# Mutations in a minibinder against a bacterial acetyltransferase

The starting design was a 63-residue minibinder, modelled with its first strand lying alongside a strand of a bacterial acetyltransferase.

Target sequence: MIPKCGDNVFVGRSVEIKQWEKLSIGSNVSIHKQCYLDAGGGITIENDVSIAHQSSMISFEHAWDDAALPIRDNPVKYAPITIQSDVWIGCGCRILAGANIGSRAVVAAGAVVTKPVPPHTVVGGVPAKPIKSI

Starting design: DDDDDDFMRIRRKDGKLYIYVNFEKKEFEAEVSPEILKYVIEIFAKSDESFIKFLYKLAKQQQ

Predicted complex (target, then binder):
């Protein structure tokens, strides 16, 4: 069973979603074409969220702490991604494991989000940094 | 390059799930169970030619 899914959820063509049982989507959400979501560590998308095309959210990563092992043999670390309400994520964004995007935030196109995004904030760049308050 | 109009919209009304699908200039609407919804989304993500056949089959089951 797909987990929680609210009303009015738009899914564009070629959207790929992994680990559906750990994904929660609110209402009035659009996930545009060619987005990639892997909820291995959990993904929560609240209400009134728009995710523009070719963005990715992957809620896990390999550790690199154990120098005696190749990176691919280090353990996987899971960390949930949360997208709060009233968020717009531009196209071509990378939302990394553990990201928490605050309400009424804007993630400019092409940004790589590695840290929490405060609410009412526009962020951009690689790594994403605050641009202005809104 | 002409798939800009292809999409699925999931609606929840009166505790029931519905899908609306616009695919290759054809429109489909059906009530779905959560299990069927998962399958529809998985097939739609692949966007292959069997998807339209599946939608027709689903629509026929919706007496």
């Amino acid at each position: 069973m797909i987990p929680k899914c609210g009303d009015n959820v738009f899914v564009g063509r070629s959207v790929e979603i992994k680990q559906w049982e750990k994904l929660s989507i609110g209402s009035n959400v659009s996930i545009h074409k060619q987005c990639y979501l892997d909820a291995g560590g959990g993904i929560t998308i609240e209400n009134d969220v728009s995710i523009a095309h070719q963005s990715s959210m992957i809620s896990f990563e390999h550790a690199w702490d154990d120098a005696a092992l190749p990176i691919r043999d280090n353990p996987v670390k899971y960390a949930p991604i949360t997208i709060q309400s009233d968020v717009w994520i531009g196209c071509g964004c990378r939302i990394l494991a553990g990201a928490n995007i605050g309400s009424r935030a804007v993630v400019a196109a092409g940004a790589v989000v590695t840290k929490p995004v405060p609410p009412h904030t526009v962020v951009g760049g690689v790594p994403a940094k605050p641009i202005k308050s809104i | 390059d002409d798939d800009d109009d292809d999409f699925m919209r999931i609606r929840r009304k009166d505790g029931k799930l519905y899908i609306y699908v616009n695919f290759e200039k054809k429109e489909f609407e059906a009530e779905v169970s959560p299990e069927i919804l998962k399958y529809v989304i998985e097939i739609f993500a692949k966007s292959d030619e069997s998807f339209i056949k599946f939608l027709y089959k689903l629509a026929k089951q919706q007496q």

Binder residues Met8 and Ile10 formed backbone hydrogen bonds with the target strand from Asn8 to Val11, while binder Phe7 and Arg9 rested against target Phe10. The binder's acidic N-terminal loop formed salt bridges with target Arg13 and Lys33. Binder Phe23, Phe44 and Ser47 also surrounded Arg13, and Lys38 and Ile41 in the binder's first helix met target Trp20. All structures and binding effects described here were computed, not measured.

## M8W

Replacing binder Met8 with tryptophan made predicted binding much weaker. Met8 had hydrogen-bonded to target Val11 through its backbone, which tryptophan could also do in principle, yet the candidate could not be placed reliably on the target. The bulky indole may not have fitted beside the paired strands.

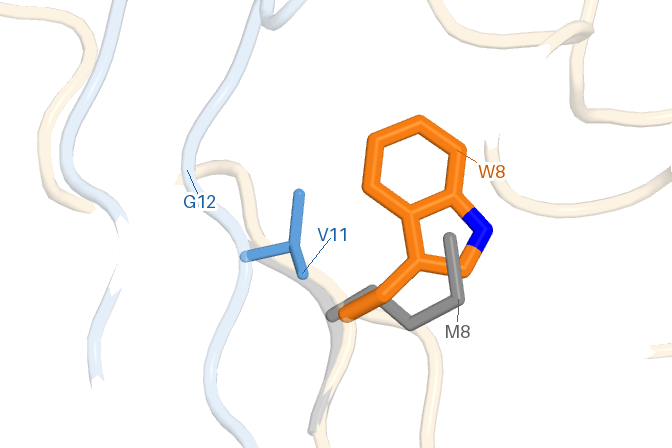
Close-up of M8W with target Val11 and Gly12, showing the old side chain in gray, the new one in orange and target residues in blue. Dashes in these pictures mark polar contacts in a single prediction; the discussion ignores those that don't recur across predictions.

## F7D

The F7D candidate ranked lower than the parent sequence. Aspartate still lay against target Phe10, and binder Met8 gained a contact with target Val11. However, a small charged group was probably a poor substitute for a phenyl ring beside an aromatic target residue.

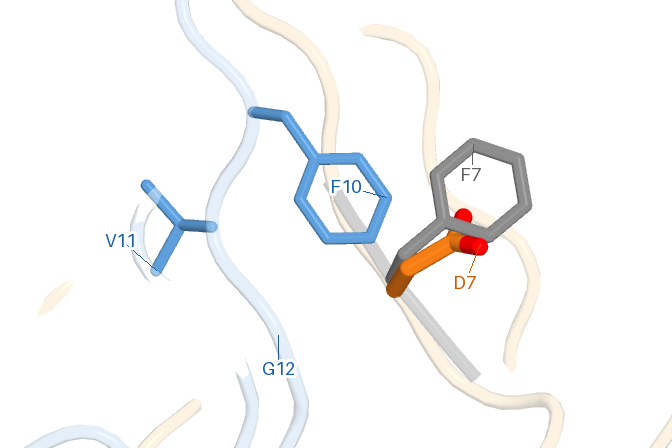
Close-up of F7D with target Phe10, Val11 and Gly12.

## S47N

S47N, in a binder loop, left predicted binding essentially unchanged. Asparagine kept the contact that serine had made with target Arg13 and added a hydrogen bond to it. An exposed hydrogen bond often only replaces one to water, which may explain the lack of benefit. The mutation was not retained.

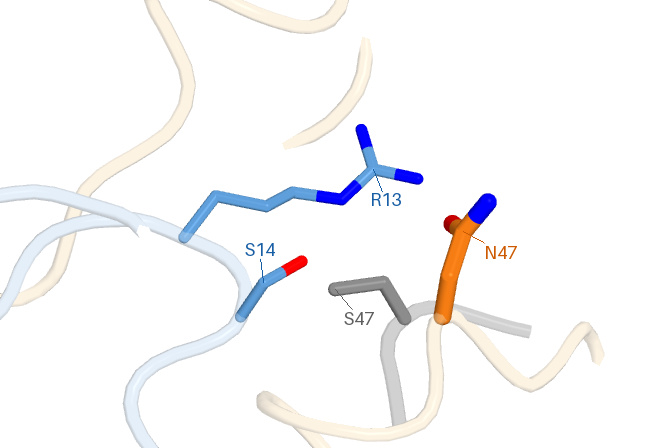
Close-up of S47N with target Arg13 and Ser14.

## A45M

A45M, in the binder's first helix, was predicted to destabilize the complex. Alanine had touched target Glu16, and methionine also reached Val15, Ile17 and Trp20. Meanwhile, binder Ile10 lost its packing against target Val9, suggesting that the longer side chain was accommodated at the expense of the strand interface.

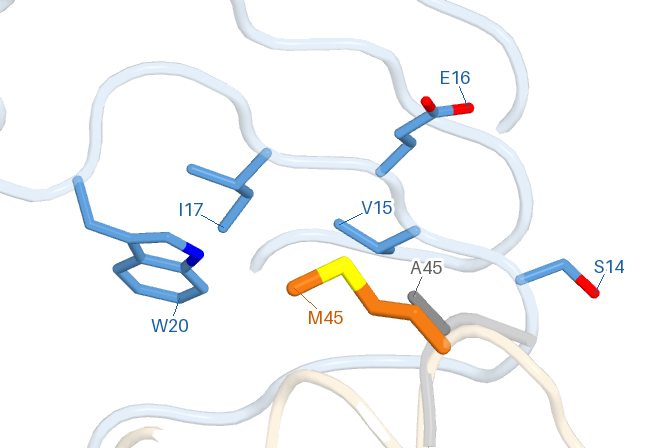
Close-up of A45M with target Ser14 to Ile17 and Trp20.

## D3E and A45L

Together, D3E and A45L ranked far below the parent sequence. Binder Asp3 had contacted target Arg13 and Lys33, and Ala45 had met target Glu16, but no dependable binding arrangement emerged for the candidate. Because glutamate preserved the charge, the bulk of leucine was a plausible cause, although neither mutation was tested alone.

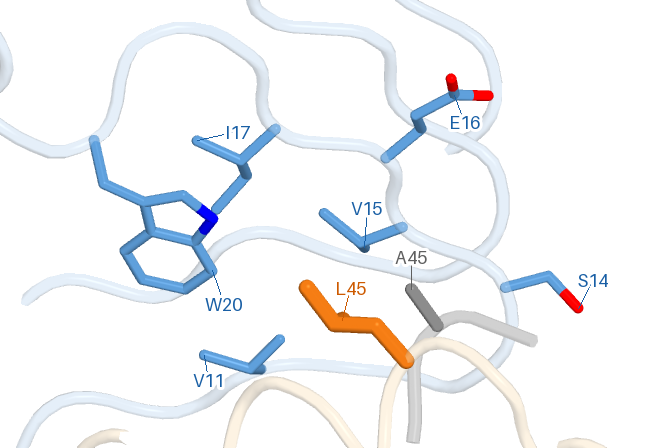
Close-up of A45L with target Val11, Ser14 to Ile17 and Trp20.

## R9K

With R9K, predicted binding was weaker. Binder Arg9 had hydrogen-bonded to target Asn8 and lain against Phe10, whereas lysine only grazed that strand. Binder Ile41 also lost target Trp20, while Leu37 gained target Pro3. Positive charge alone seemed insufficient, perhaps because arginine's flat guanidinium group can both donate hydrogen bonds and cover an aromatic ring.

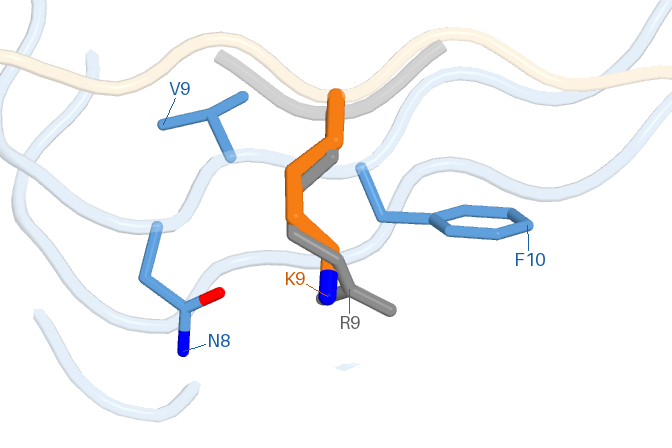
Close-up of R9K with target Asn8, Val9 and Phe10.

## D3S and D6V

The loop mutations D3S and D6V were jointly expected to hurt binding. Both new residues still touched target Arg13, but the salt bridges from binder Asp3 to target Lys33 and from Asp6 to Arg13 were gone. Binder Asp4 also lost its bridge to Lys33, and Phe23 its contact with Arg13. The loop's negative charge probably helped hold it against this basic patch.

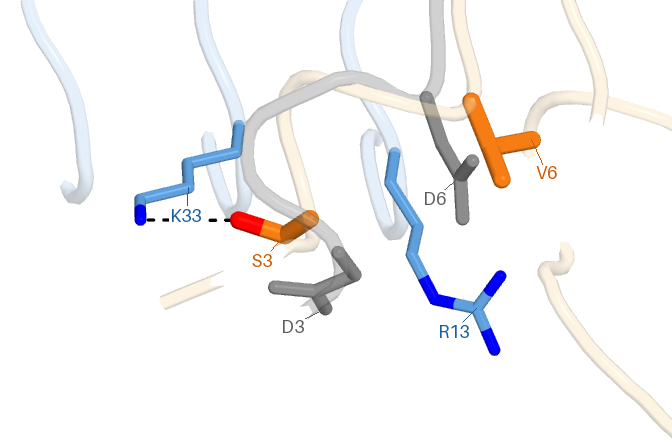
Close-up of D3S and D6V with target Arg13 and Lys33.

## M8Y

Tyrosine at binder position 8 was predicted to destabilize the complex severely. In place of the parent sequence's backbone pairing with target Val11, there was no convincing docked structure. The resemblance to M8W suggested that this position could not accommodate a large aromatic ring.

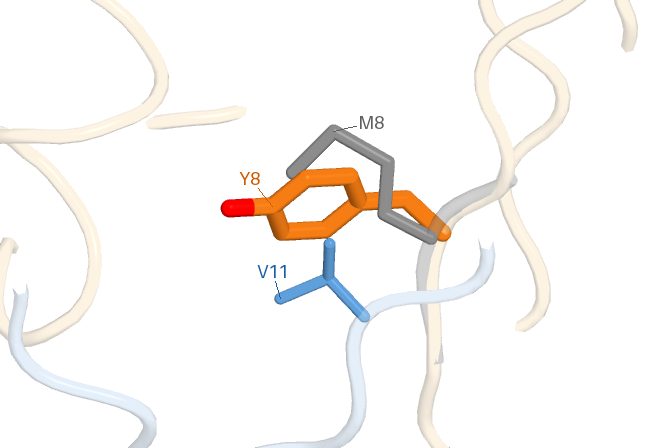
Close-up of M8Y with target Val11.

## V40A

V40A, in the binder's first helix, made predicted binding stronger, and this candidate became the parent sequence. Neither valine nor alanine touched the target consistently, so the contacts did not explain the gain. An effect on how the helix settled within the binder was possible.

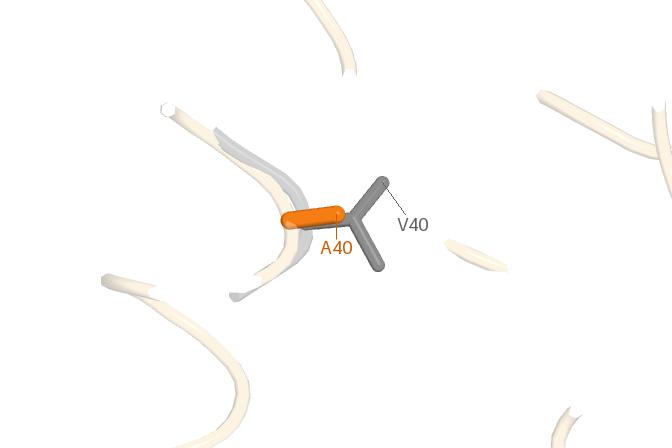
Close-up of V40A, with no target residue near enough to be drawn.

## D5N and M8I

The candidate carrying D5N and M8I ranked higher, and both mutations were carried forward with V40A. Binder position 5 made no lasting target contact before or after. Ile8 kept the backbone hydrogen bond with target Val11, while binder Pro34 lost a contact with target Ile2. Isoleucine is β-branched and favors strands, so it may have steadied the pairing, but the gain could not be assigned to either mutation.

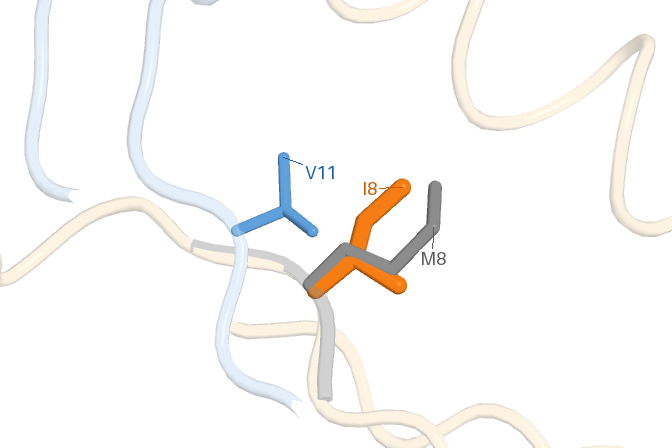
Close-up of M8I with target Val11.

## A45Q

A45Q weakened predicted binding. In this parent sequence, alanine only brushed target Ser14 to Glu16, whereas glutamine pressed against Val15 and Glu16 and hydrogen-bonded to the Glu16 backbone. Target Arg13 gained a salt bridge with binder Asp48, but lost one with Glu24 along with its contacts to Ser47. That rearrangement may have outweighed the local gains.

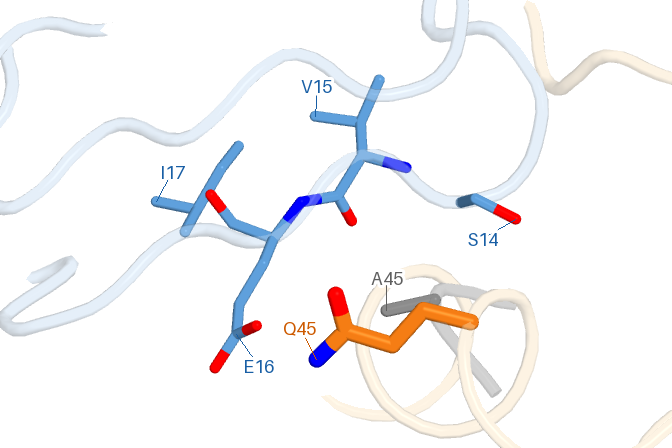
Close-up of A45Q with target Ser14, Val15, Glu16 and Ile17.

## D4L and I8D

Combining D4L with I8D was expected to hurt binding greatly. Binder Asp4 had been only marginally in contact with target Lys33, while Ile8 had paired with target Val11; after mutation, the binder's placement was uncertain. Aspartate is a poor strand former and costly to bury, making I8D the likelier cause, though it was not isolated.

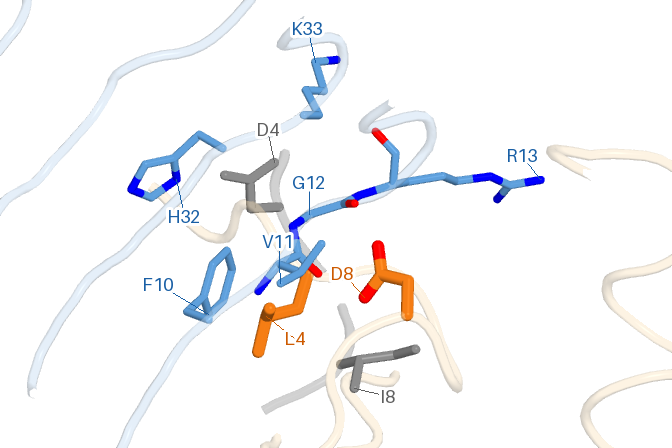
Close-up of I8D and D4L, laid onto the parent sequence's pose, with target Phe10 to Arg13, His32 and Lys33.

## F23A

Predicted binding was far weaker after F23A, in the binder's second strand. The phenyl ring had rested against target Arg13, which alanine scarcely reached. Binder Ser47 also lost Arg13, and new contacts from Pro34 to target Ile2 and from Ala45 to target Ser14 did not compensate. The ring probably supported the arginine and may also have braced the binder's fold.

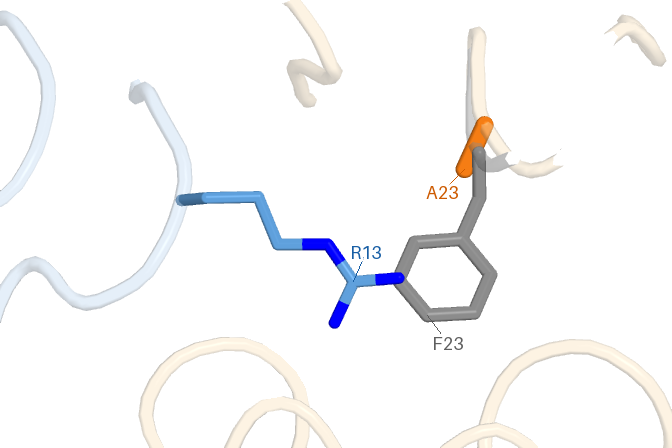
Close-up of F23A with target Arg13.

## F28W

F28W, in the binder's third strand, was predicted to stabilize the complex and joined the parent sequence. Neither aromatic residue engaged the target steadily. Elsewhere, binder Ala45 gained a contact with target Ser14, and Asp48 a salt bridge with target Arg13. Arg13 lost its backbone hydrogen bond with binder Asp6 and its bridge with Glu24, and binder Arg12 lost its packing against target Asp7. These mixed changes gave no clear explanation, and the benefit was presumably indirect.

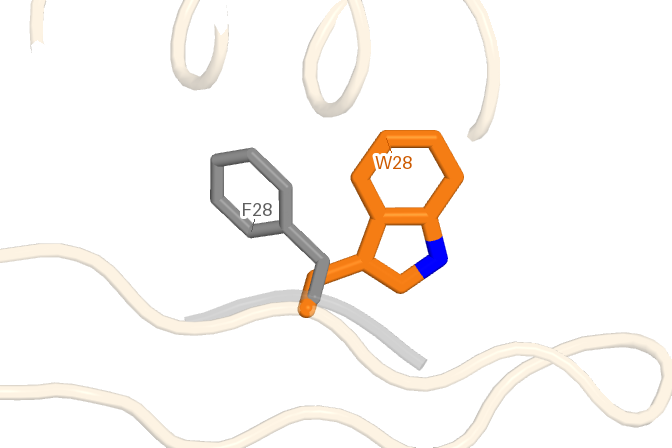
Close-up of F28W, with no target residue near enough to be drawn.

## A45Q and I52K

Pairing A45Q with I52K produced a candidate that ranked lower. Gln45 kept alanine's contact with target Ser14 and added Glu16, while position 52, in the binder's second helix, had no persistent target contact in either form. Target Arg13 gained a hydrogen bond from the backbone of binder Phe44 but lost its packing with Asp6. The outcome matched that of A45Q alone, leaving the effect of I52K unresolved.

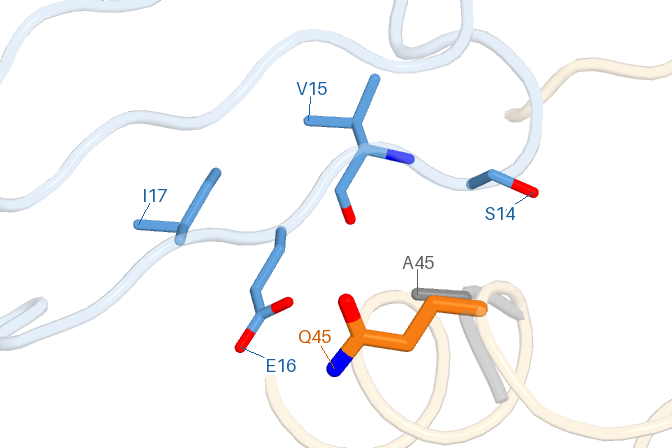
Close-up of A45Q with target Ser14 to Ile17.

## K38L and A45Q

K38L with A45Q was expected to hurt binding. Leucine preserved lysine's contact with target Trp20 and added Pro3. Glutamine reached beyond target Ser14 to Val15 and hydrogen-bonded to the backbones of Gly12, Ser14 and Val15, but binder Ile41 lost target Val11. A larger residue at position 45 again coincided with a loss elsewhere, although the contribution of K38L could not be separated.

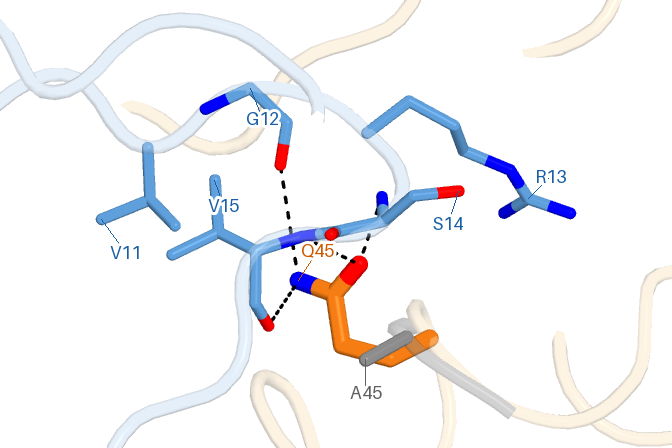
Close-up of A45Q with target Val11 to Val15.

## The design carrying D5N, M8I, V40A and F28W

The best design ranked far higher than the starting design, and its interface was predicted with confidence.

Final sequence: DDDDNDFIRIRRKDGKLYIYVNFEKKEWEAEVSPEILKYAIEIFAKSDESFIKFLYKLAKQQQ

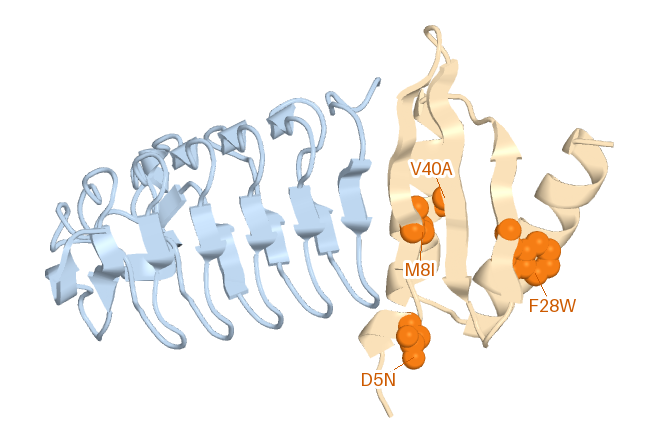
The whole final complex, with the target in pale blue, the binder in pale orange and side chains that differ from the start as orange spheres.

The predictions favored a binder strand, Phe7 to Arg12, paired along target Cys5 to Val11. The preferred side chains were an aromatic ring at position 7 against target Phe10, and arginine rather than lysine at position 9 against target Asn8 and Phe10. Position 8 suited a nonaromatic hydrophobic residue, isoleucine or methionine. Binder Ile10 supplied nonpolar packing and Arg11 a salt bridge to target Asp7, though neither was varied.

Target Arg13 was the other focus, surrounded by the binder's aromatic Phe23 and Phe44 and acidic Asp3, Asp6 and Asp48. Along the first helix, Pro34, Leu37, Lys38 and Ile41 covered target Ile2, Pro3, Val11 and Trp20, and position 45 did best as a small alanine.

The predictions argued against large aromatics and probably aspartate at position 8, larger residues at position 45, removal of the rings at positions 7 and 23, and joint loss of the charges at positions 3 and 6. They favored preserving the strand pairing and the surroundings of Arg13 while adjusting residues outside the direct interface, as with Ala40 and Trp28.